# Redesigning a nanobody against a bacterial SCP2 domain

The target was a bacterial SCP2 domain-containing protein, possibly represented here by a single domain. Its binding site was a largely helical surface where methionines and isoleucines lay among lysines.

Target sequence: MAIQFATEGWIKALQDELNSSEGYREAAKTWEGDFYFVVSKGGSIAEDVYMYMDLWHGECRDAFEVKDASEKEPAFIMTAPVDVWRKVVTKKLDPIKGMMSRQLKLKGNMMKIMKAPKAAIELVNCTAEIDTAWPE

Starting nanobody sequence: QVQLQESGGGLVQPGGSLRLSCAASGSIDSDDPIGWYRQTPGNQRELVATILVGGYTLYADSLKGRFTISRENAENTVYLQMNSLKPEDTAIYYCKYIKEISEFGEEEYWGQGTQVTVSS

Predicted starting complex, target first:
Amino acid sequence: MAIQFATEGWIKALQDELNSSEGYREAAKTWEGDFYFVVSKGGSIAEDVYMYMDLWHGECRDAFEVKDASEKEPAFIMTAPVDVWRKVVTKKLDPIKGMMSRQLKLKGNMMKIMKAPKAAIELVNCTAEIDTAWPE
Amino acid sequence: QVQLQESGGGLVQPGGSLRLSCAASGSIDSDDPIGWYRQTPGNQRELVATILVGGYTLYADSLKGRFTISRENAENTVYLQMNSLKPEDTAIYYCKYIKEISEFGEEEYWGQGTQVTVSS
């Protein structure tokens, strides 16, 4: 059964994939920093959708959709419209290149992300394992 | 401090090749990003290619396959091999180095640029 992108169910599925991935665990074993992954309003997306992930030492310790962006103050906020996120999840856009070209808009320390390319790739590999139903 | 010296630009005919060099001196960390950007008149500088930690390379989509970035760590030199050059590759090419100053801060260093002109 496909899981609708940018829902509570979707981000929980990603948490499960990350926590069972040896590739992600190894690549991100020293990573410390939580995220909002934000799908910006546009098209069939009525309002910005905030997905929280607590990424720590190769694990995702918590993951959920927030209704109030002020609920957390994550170290990183990565924002893009759904069509850009789809390119990332389907491996048509390298996430670091997307960030450097500002197709993915980052608030937070870009150098930490640029020094963790394998972790970024393994995270994308995990998203690609989810049977995703895309809006639009 | 970091200083960057580009070289290797010049005039070349379409279909030709050039190799750009960027010699980096000062407080250089091989884990810091270093790469090439280019700029045409009236436009912002755009990414050409960059090398990240562990030798991870990124290229602008329109240039994949024609340009190759490489790094000589012993000499702190980054190269851009440009093959099958086209008139639209005409630009000033800049070396860029991003130095991590603290866990939350960075500084960007740019060279003075080297002109590449592709013309018959």

Residues are numbered sequentially along each chain, without an antibody numbering scheme. The starting nanobody met target Met111 and Lys115 through its CDR1 and CDR3 loops, while CDR2 reached target Asp94, Ile96, Lys97 and Pro117. All structures and binding changes were computed predictions, not measurements.

Each trial mutated the best nanobody so far, called the working design, and was compared with it.

## Trial 1: p.Tyr56Trp

For the p.Tyr56Trp variant, the predicted interface was far worse. In CDR2, Tyr56 had hydrogen-bonded to target Asp94 and rested against target Pro117 and Ile121. Tryptophan kept the nonpolar contacts but lost the hydrogen bond, suggesting that the tyrosine hydroxyl mattered.

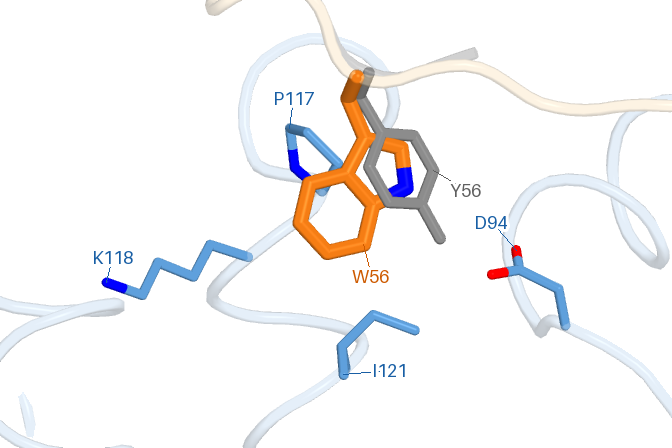
Close-up of p.Tyr56Trp, with the old side chain gray, the new one orange, and target Asp94, Pro117, Lys118 and Ile121 blue. Only one of the repeated predictions is pictured each time, with dashes for its possible hydrogen bonds; the text follows the consensus of the predictions, so the two can differ.

## Trial 2: p.Gly54Glu

With p.Gly54Glu, the predicted result was a gain in binding. Glycine at this CDR2 position had made no consistent contact, whereas glutamate lay against target Lys118, and binder Leu52 also reached target Pro117. The added surface and complementary charge probably helped, although no salt bridge appeared. The mutation was kept.

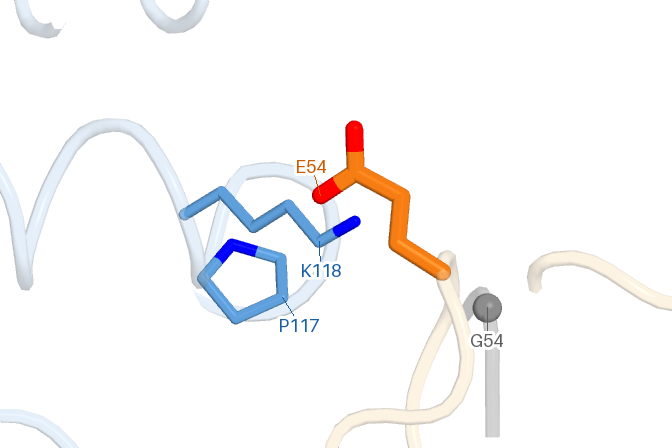
The p.Gly54Glu mutation beside target Pro117 and Lys118.

## Trial 3: p.Glu54Ser

Against the working design, the p.Glu54Ser variant was predicted to bind more weakly. The contact with target Lys118 disappeared, presumably because serine, like glycine, was too short to reach it. Glu54 stayed.

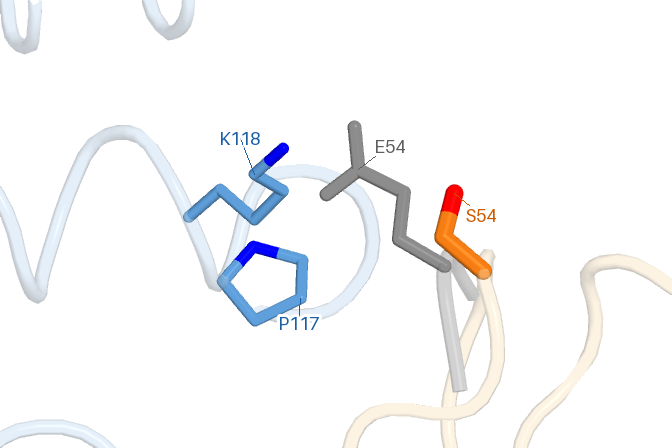
The p.Glu54Ser mutation beside target Pro117 and Lys118.

## Trial 4: p.Asp32Asn

The p.Asp32Asn mutation left predicted binding about the same. In CDR1, a salt bridge to target Lys115 became a hydrogen bond, and asparagine also touched target Met111, while binder Glu54 lost contact with target Lys118. The charge at position 32 seemed dispensable, but the mutation was not adopted.

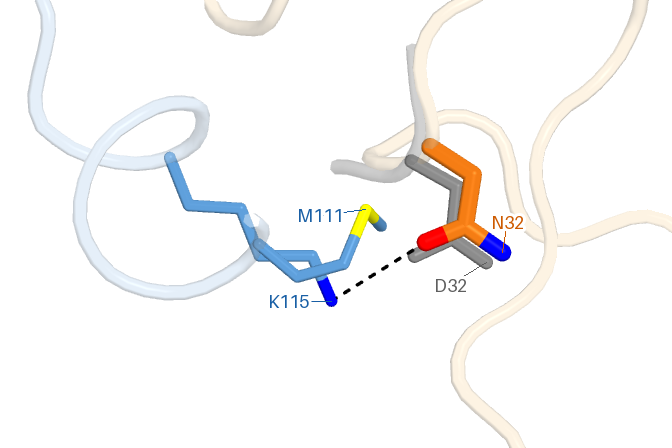
The p.Asp32Asn mutation with target Met111 and Lys115.

## Trial 5: p.Glu54Gln, p.Tyr56Asn and p.Phe104Ser

The variant combining p.Glu54Gln, p.Tyr56Asn and p.Phe104Ser was predicted to bind far worse, and could not be placed reliably on the target. Glu54 had met target Lys118, Tyr56 had bridged target Asp94, Pro117 and Ile121, and Phe104 in CDR3 had only grazed target Asn109. Losing the well-connected tyrosine was a plausible cause, but the effects could not be separated.

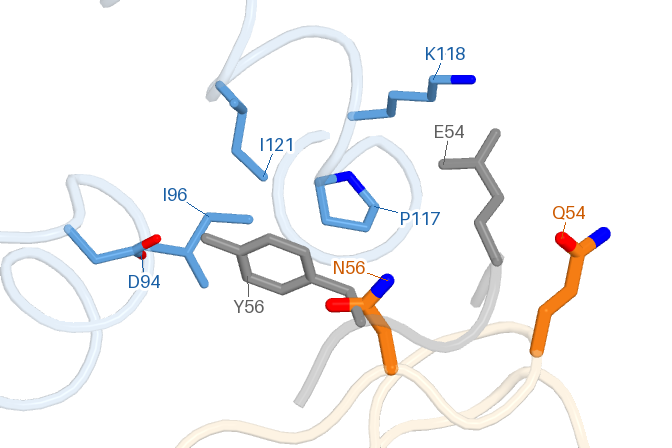
The p.Tyr56Asn and p.Glu54Gln mutations with target Asp94, Ile96, Pro117, Lys118 and Ile121.

## Trial 6: p.Val53Ala

For p.Val53Ala, the prediction was a gain over the working design. Valine in CDR2 had touched target Lys115 and Pro117; alanine kept only the lysine. However, binder Glu54 now reached Pro117 and hydrogen-bonded to the backbone of target Lys118, and binder Asp29 formed a salt bridge with Lys115. The smaller side chain apparently let its neighbors settle closer, and it was kept.

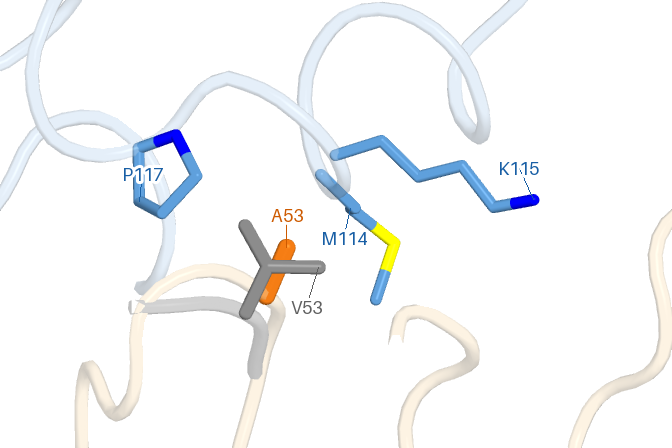
The p.Val53Ala mutation with target Met114, Lys115 and Pro117.

## Trial 7: p.Leu52Tyr

Compared with the working design, p.Leu52Tyr gave weaker predicted binding. Leucine in CDR2 had touched target Ile96 and Pro117. Tyrosine kept Ile96 but exchanged Pro117 for target Met114, and binder Glu100 stopped lying against target Lys115. The larger ring perhaps fitted these surroundings less well, and Leu52 stayed.

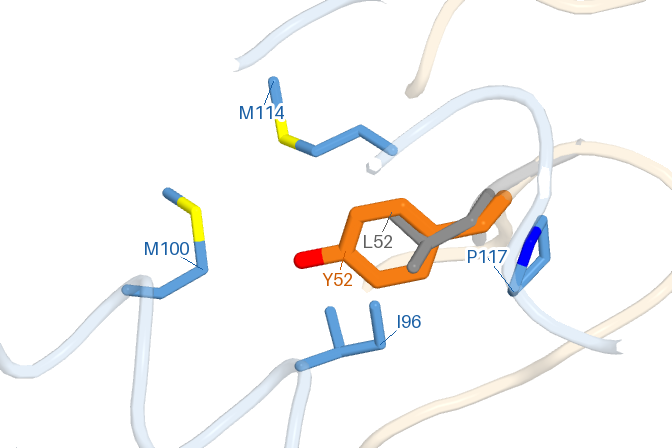
The p.Leu52Tyr mutation with target Ile96, Met100, Met114 and Pro117.

## Trial 8: p.Leu52Asn

The p.Leu52Asn mutation brought much poorer predicted binding, with no dependable model of the complex. Asparagine resembles leucine in size, but its polar amide was probably a poor partner for the hydrocarbon surfaces of target Ile96 and Pro117.

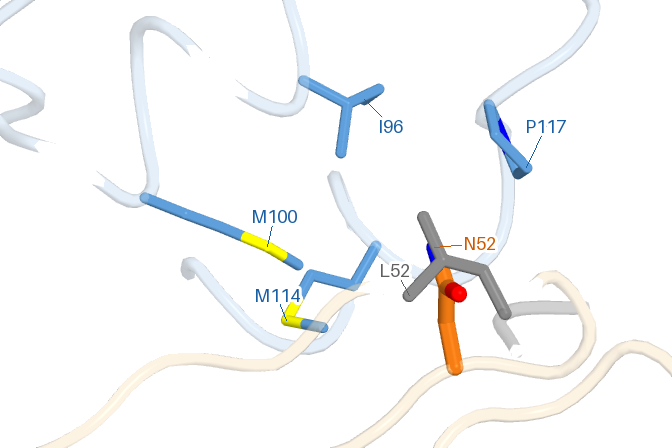
The p.Leu52Asn mutation with target Ile96, Met100, Met114 and Pro117.

## Trial 9: p.Asp32Asn, p.Leu52Tyr and p.Glu106Ser

With p.Asp32Asn, p.Leu52Tyr and p.Glu106Ser together, the predicted interface was far worse. Asn32 and Tyr52 made the contacts each had made alone, and binder Glu100 again lost its packing against target Lys115. In CDR3, Ser106 touched target Met111 as glutamate had. These contacts did not explain the size of the loss.

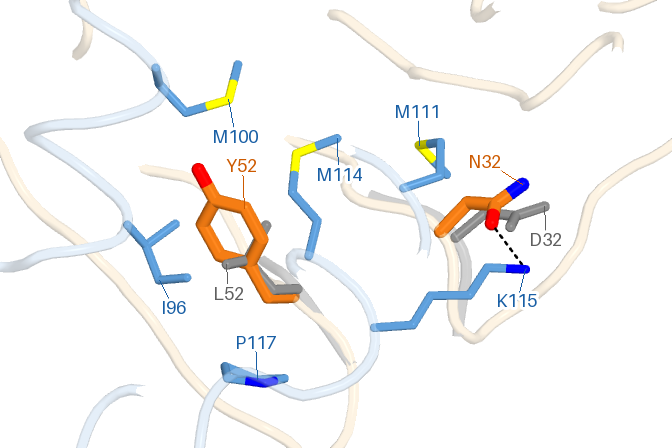
The p.Leu52Tyr and p.Asp32Asn mutations with target Ile96, Met100, Met111, Met114, Lys115 and Pro117.

## Trial 10: p.Glu106Met

For p.Glu106Met, the predicted result was near parity with the working design. Methionine preserved the contact with target Met111 and added target Met110. Although chemically well matched, this extra contact brought no evident benefit, and Glu106 stayed.

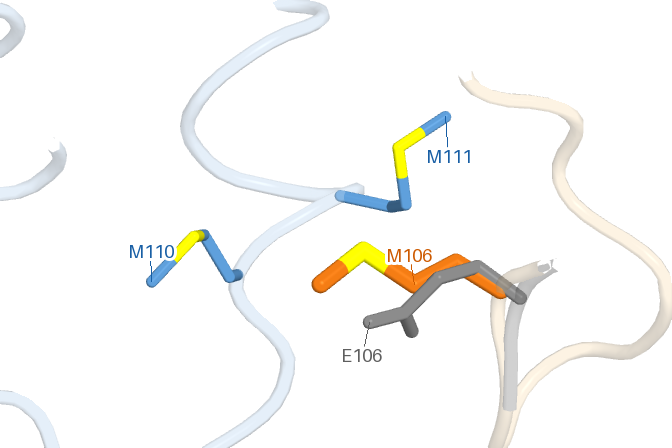
The p.Glu106Met mutation beside target Met110 and Met111.

## Trial 11: p.Glu106Ile

The p.Glu106Ile variant and the working design were predicted to bind about equally. Isoleucine still met target Met111, while binder Glu100 lost its packing against target Lys115. Position 106 seemed to gain little from hydrophobicity, and the mutation was set aside.

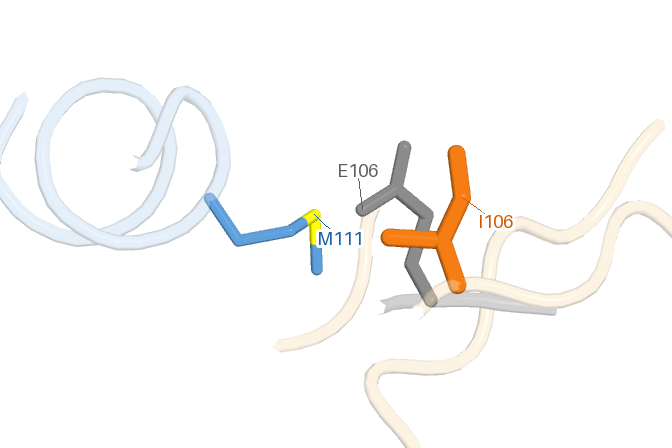
The p.Glu106Ile mutation beside target Met111.

## Trial 12: p.Asp29Tyr, p.Tyr59His and p.Ile98Val

Together, p.Asp29Tyr, p.Tyr59His and p.Ile98Val gave poorer predicted binding. In CDR1, Tyr29 gave up the salt bridge to target Lys115 and found no lasting partner. His59 in CDR2 preserved a backbone hydrogen bond to target Lys97, Val98 in CDR3 still touched target Met111, and binder Glu100 gained a hydrogen bond to target Asn109. The lost salt bridge was a likely cause, though it was not tested alone.

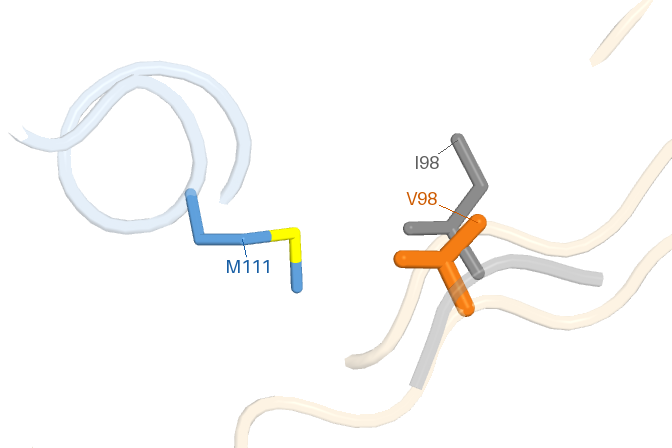
The p.Ile98Val mutation beside target Met111.

## Trial 13: p.Asp32Asn, p.Leu52Tyr and p.Ile98Phe

For the variant with p.Asp32Asn, p.Leu52Tyr and p.Ile98Phe, the predicted interface was better, and all three mutations entered the working design. Asn32 hydrogen-bonded to target Lys115 in place of the salt bridge, and Tyr52 kept target Ile96 but not Pro117. Phe98 met target Met100, whereas isoleucine had met Met111.

Binder Ile101 now nestled against target Met100, Met110 and Met111, while binder Pro33 and Glu100 lost packing contacts. Repacking of CDR3 against the methionines may have outweighed those losses. Phe98 was never tested alone, so the gain belonged to the combination, which included two mutations that had not helped singly.

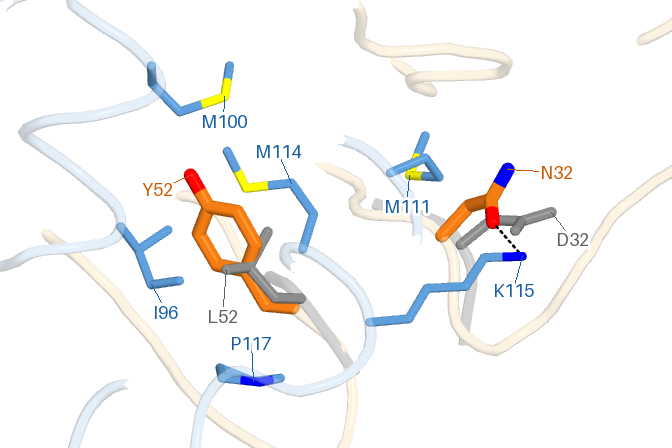
The p.Leu52Tyr and p.Asp32Asn mutations with target Ile96, Met100, Met111, Met114, Lys115 and Pro117.

## Trial 14: p.Asp31Phe, p.Asn32Phe and p.Leu58Ile

The predicted result of p.Asp31Phe, p.Asn32Phe and p.Leu58Ile was a large loss, and the binding orientation became uncertain. Asp31 and Asn32 in CDR1 had both engaged target Lys115, and Leu58 in CDR2 had lain across target Asp94, Ile96 and Lys97. Either bulky rings beside the lysine or altered branching at position 58 could have disrupted the fit.

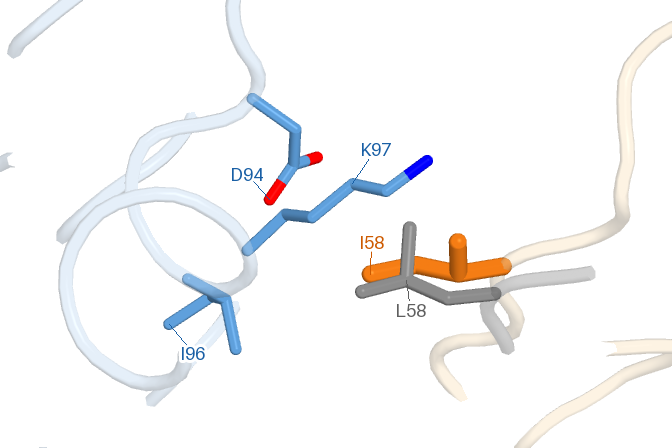
The p.Leu58Ile mutation with target Asp94, Ile96 and Lys97.

## Trial 15: p.Tyr52Gln

Relative to the working design, the p.Tyr52Gln variant was expected to bind more weakly. Glutamine traded contact with target Ile96 for a hydrogen bond to the backbone of target Met114, and binder Ile101 lost target Met100. New contacts from binder Asn32 and Glu103 did not compensate. As with asparagine, an amide at position 52 seemed a poor substitute for nonpolar packing.

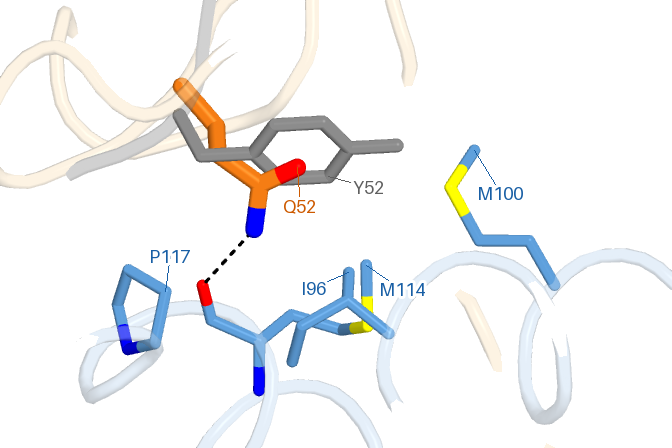
The p.Tyr52Gln mutation with target Ile96, Met100, Met114 and Pro117.

## Trial 16: p.Tyr52Pro, p.Ile101Thr and p.Ser102Gly

Combining p.Tyr52Pro, p.Ile101Thr and p.Ser102Gly gave much poorer predicted binding. Pro52 touched target Met114 instead of Ile96. In CDR3, Thr101 lost the methionine contacts, and Gly102 lost a backbone hydrogen bond to target Arg102. The nanobody shifted, gaining some packing elsewhere, but its Asp29, Asp31 and Ala53 all released target Lys115. No single mutation could be blamed.

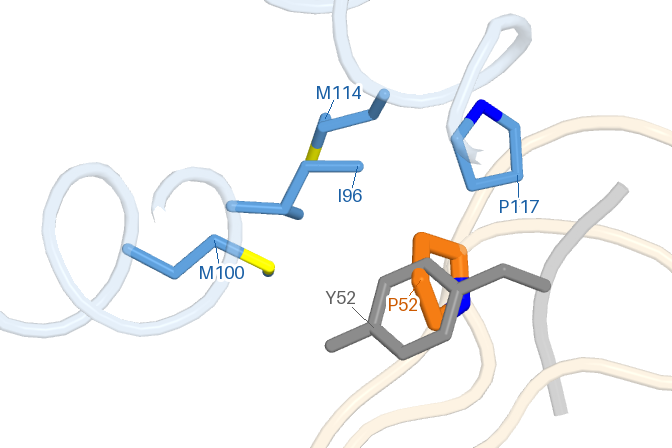
The p.Tyr52Pro mutation with target Ile96, Met100, Met114 and Pro117.

## The final design

The best design came from trial 13 and carried p.Asp32Asn, p.Leu52Tyr, p.Val53Ala, p.Gly54Glu and p.Ile98Phe. Its interface was modelled with confidence, and it was predicted to bind far better than the starting nanobody.

Final nanobody sequence: QVQLQESGGGLVQPGGSLRLSCAASGSIDSDNPIGWYRQTPGNQRELVATIYAEGYTLYADSLKGRFTISRENAENTVYLQMNSLKPEDTAIYYCKYFKEISEFGEEEYWGQGTQVTVSS

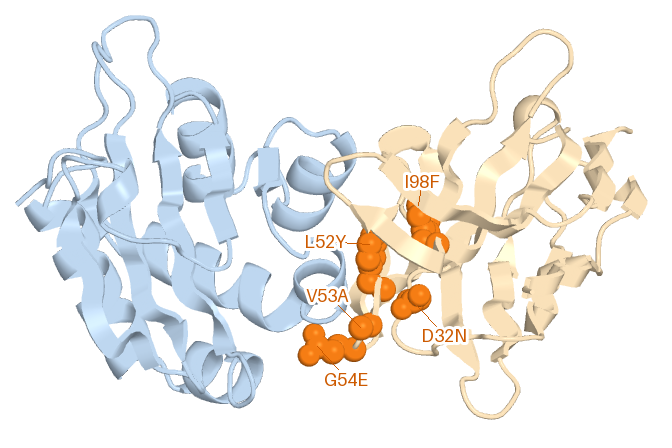
The final complex, with the target pale blue, the nanobody pale orange, and side chains differing from the start as orange spheres.

## What the predictions favored

In CDR2, the predictions favored tyrosine at 56, bonding to target Asp94 while covering target Pro117 and Ile121, a small residue at 53, and glutamate at 54 beside target Lys118. Position 52 suited a side chain that could lie against target Ile96: leucine, or tyrosine when accompanied by Asn32 and Phe98. Binder Leu58 covered the same patch.

Around target Lys115, the favored design placed acidic or polar groups at binder positions 29, 31 and 32. It met the target's methionines with hydrophobic Phe98 and Ile101 in CDR3, although neither contribution was isolated. Position 106 tolerated glutamate, methionine or isoleucine.

The predictions argued against tryptophan at 56, glycine or serine at 54, and amides at 52. Less certainly, since the evidence came from combined mutations, they disfavored aromatic replacements in CDR1 near target Lys115 and a smaller, polar residue at 101.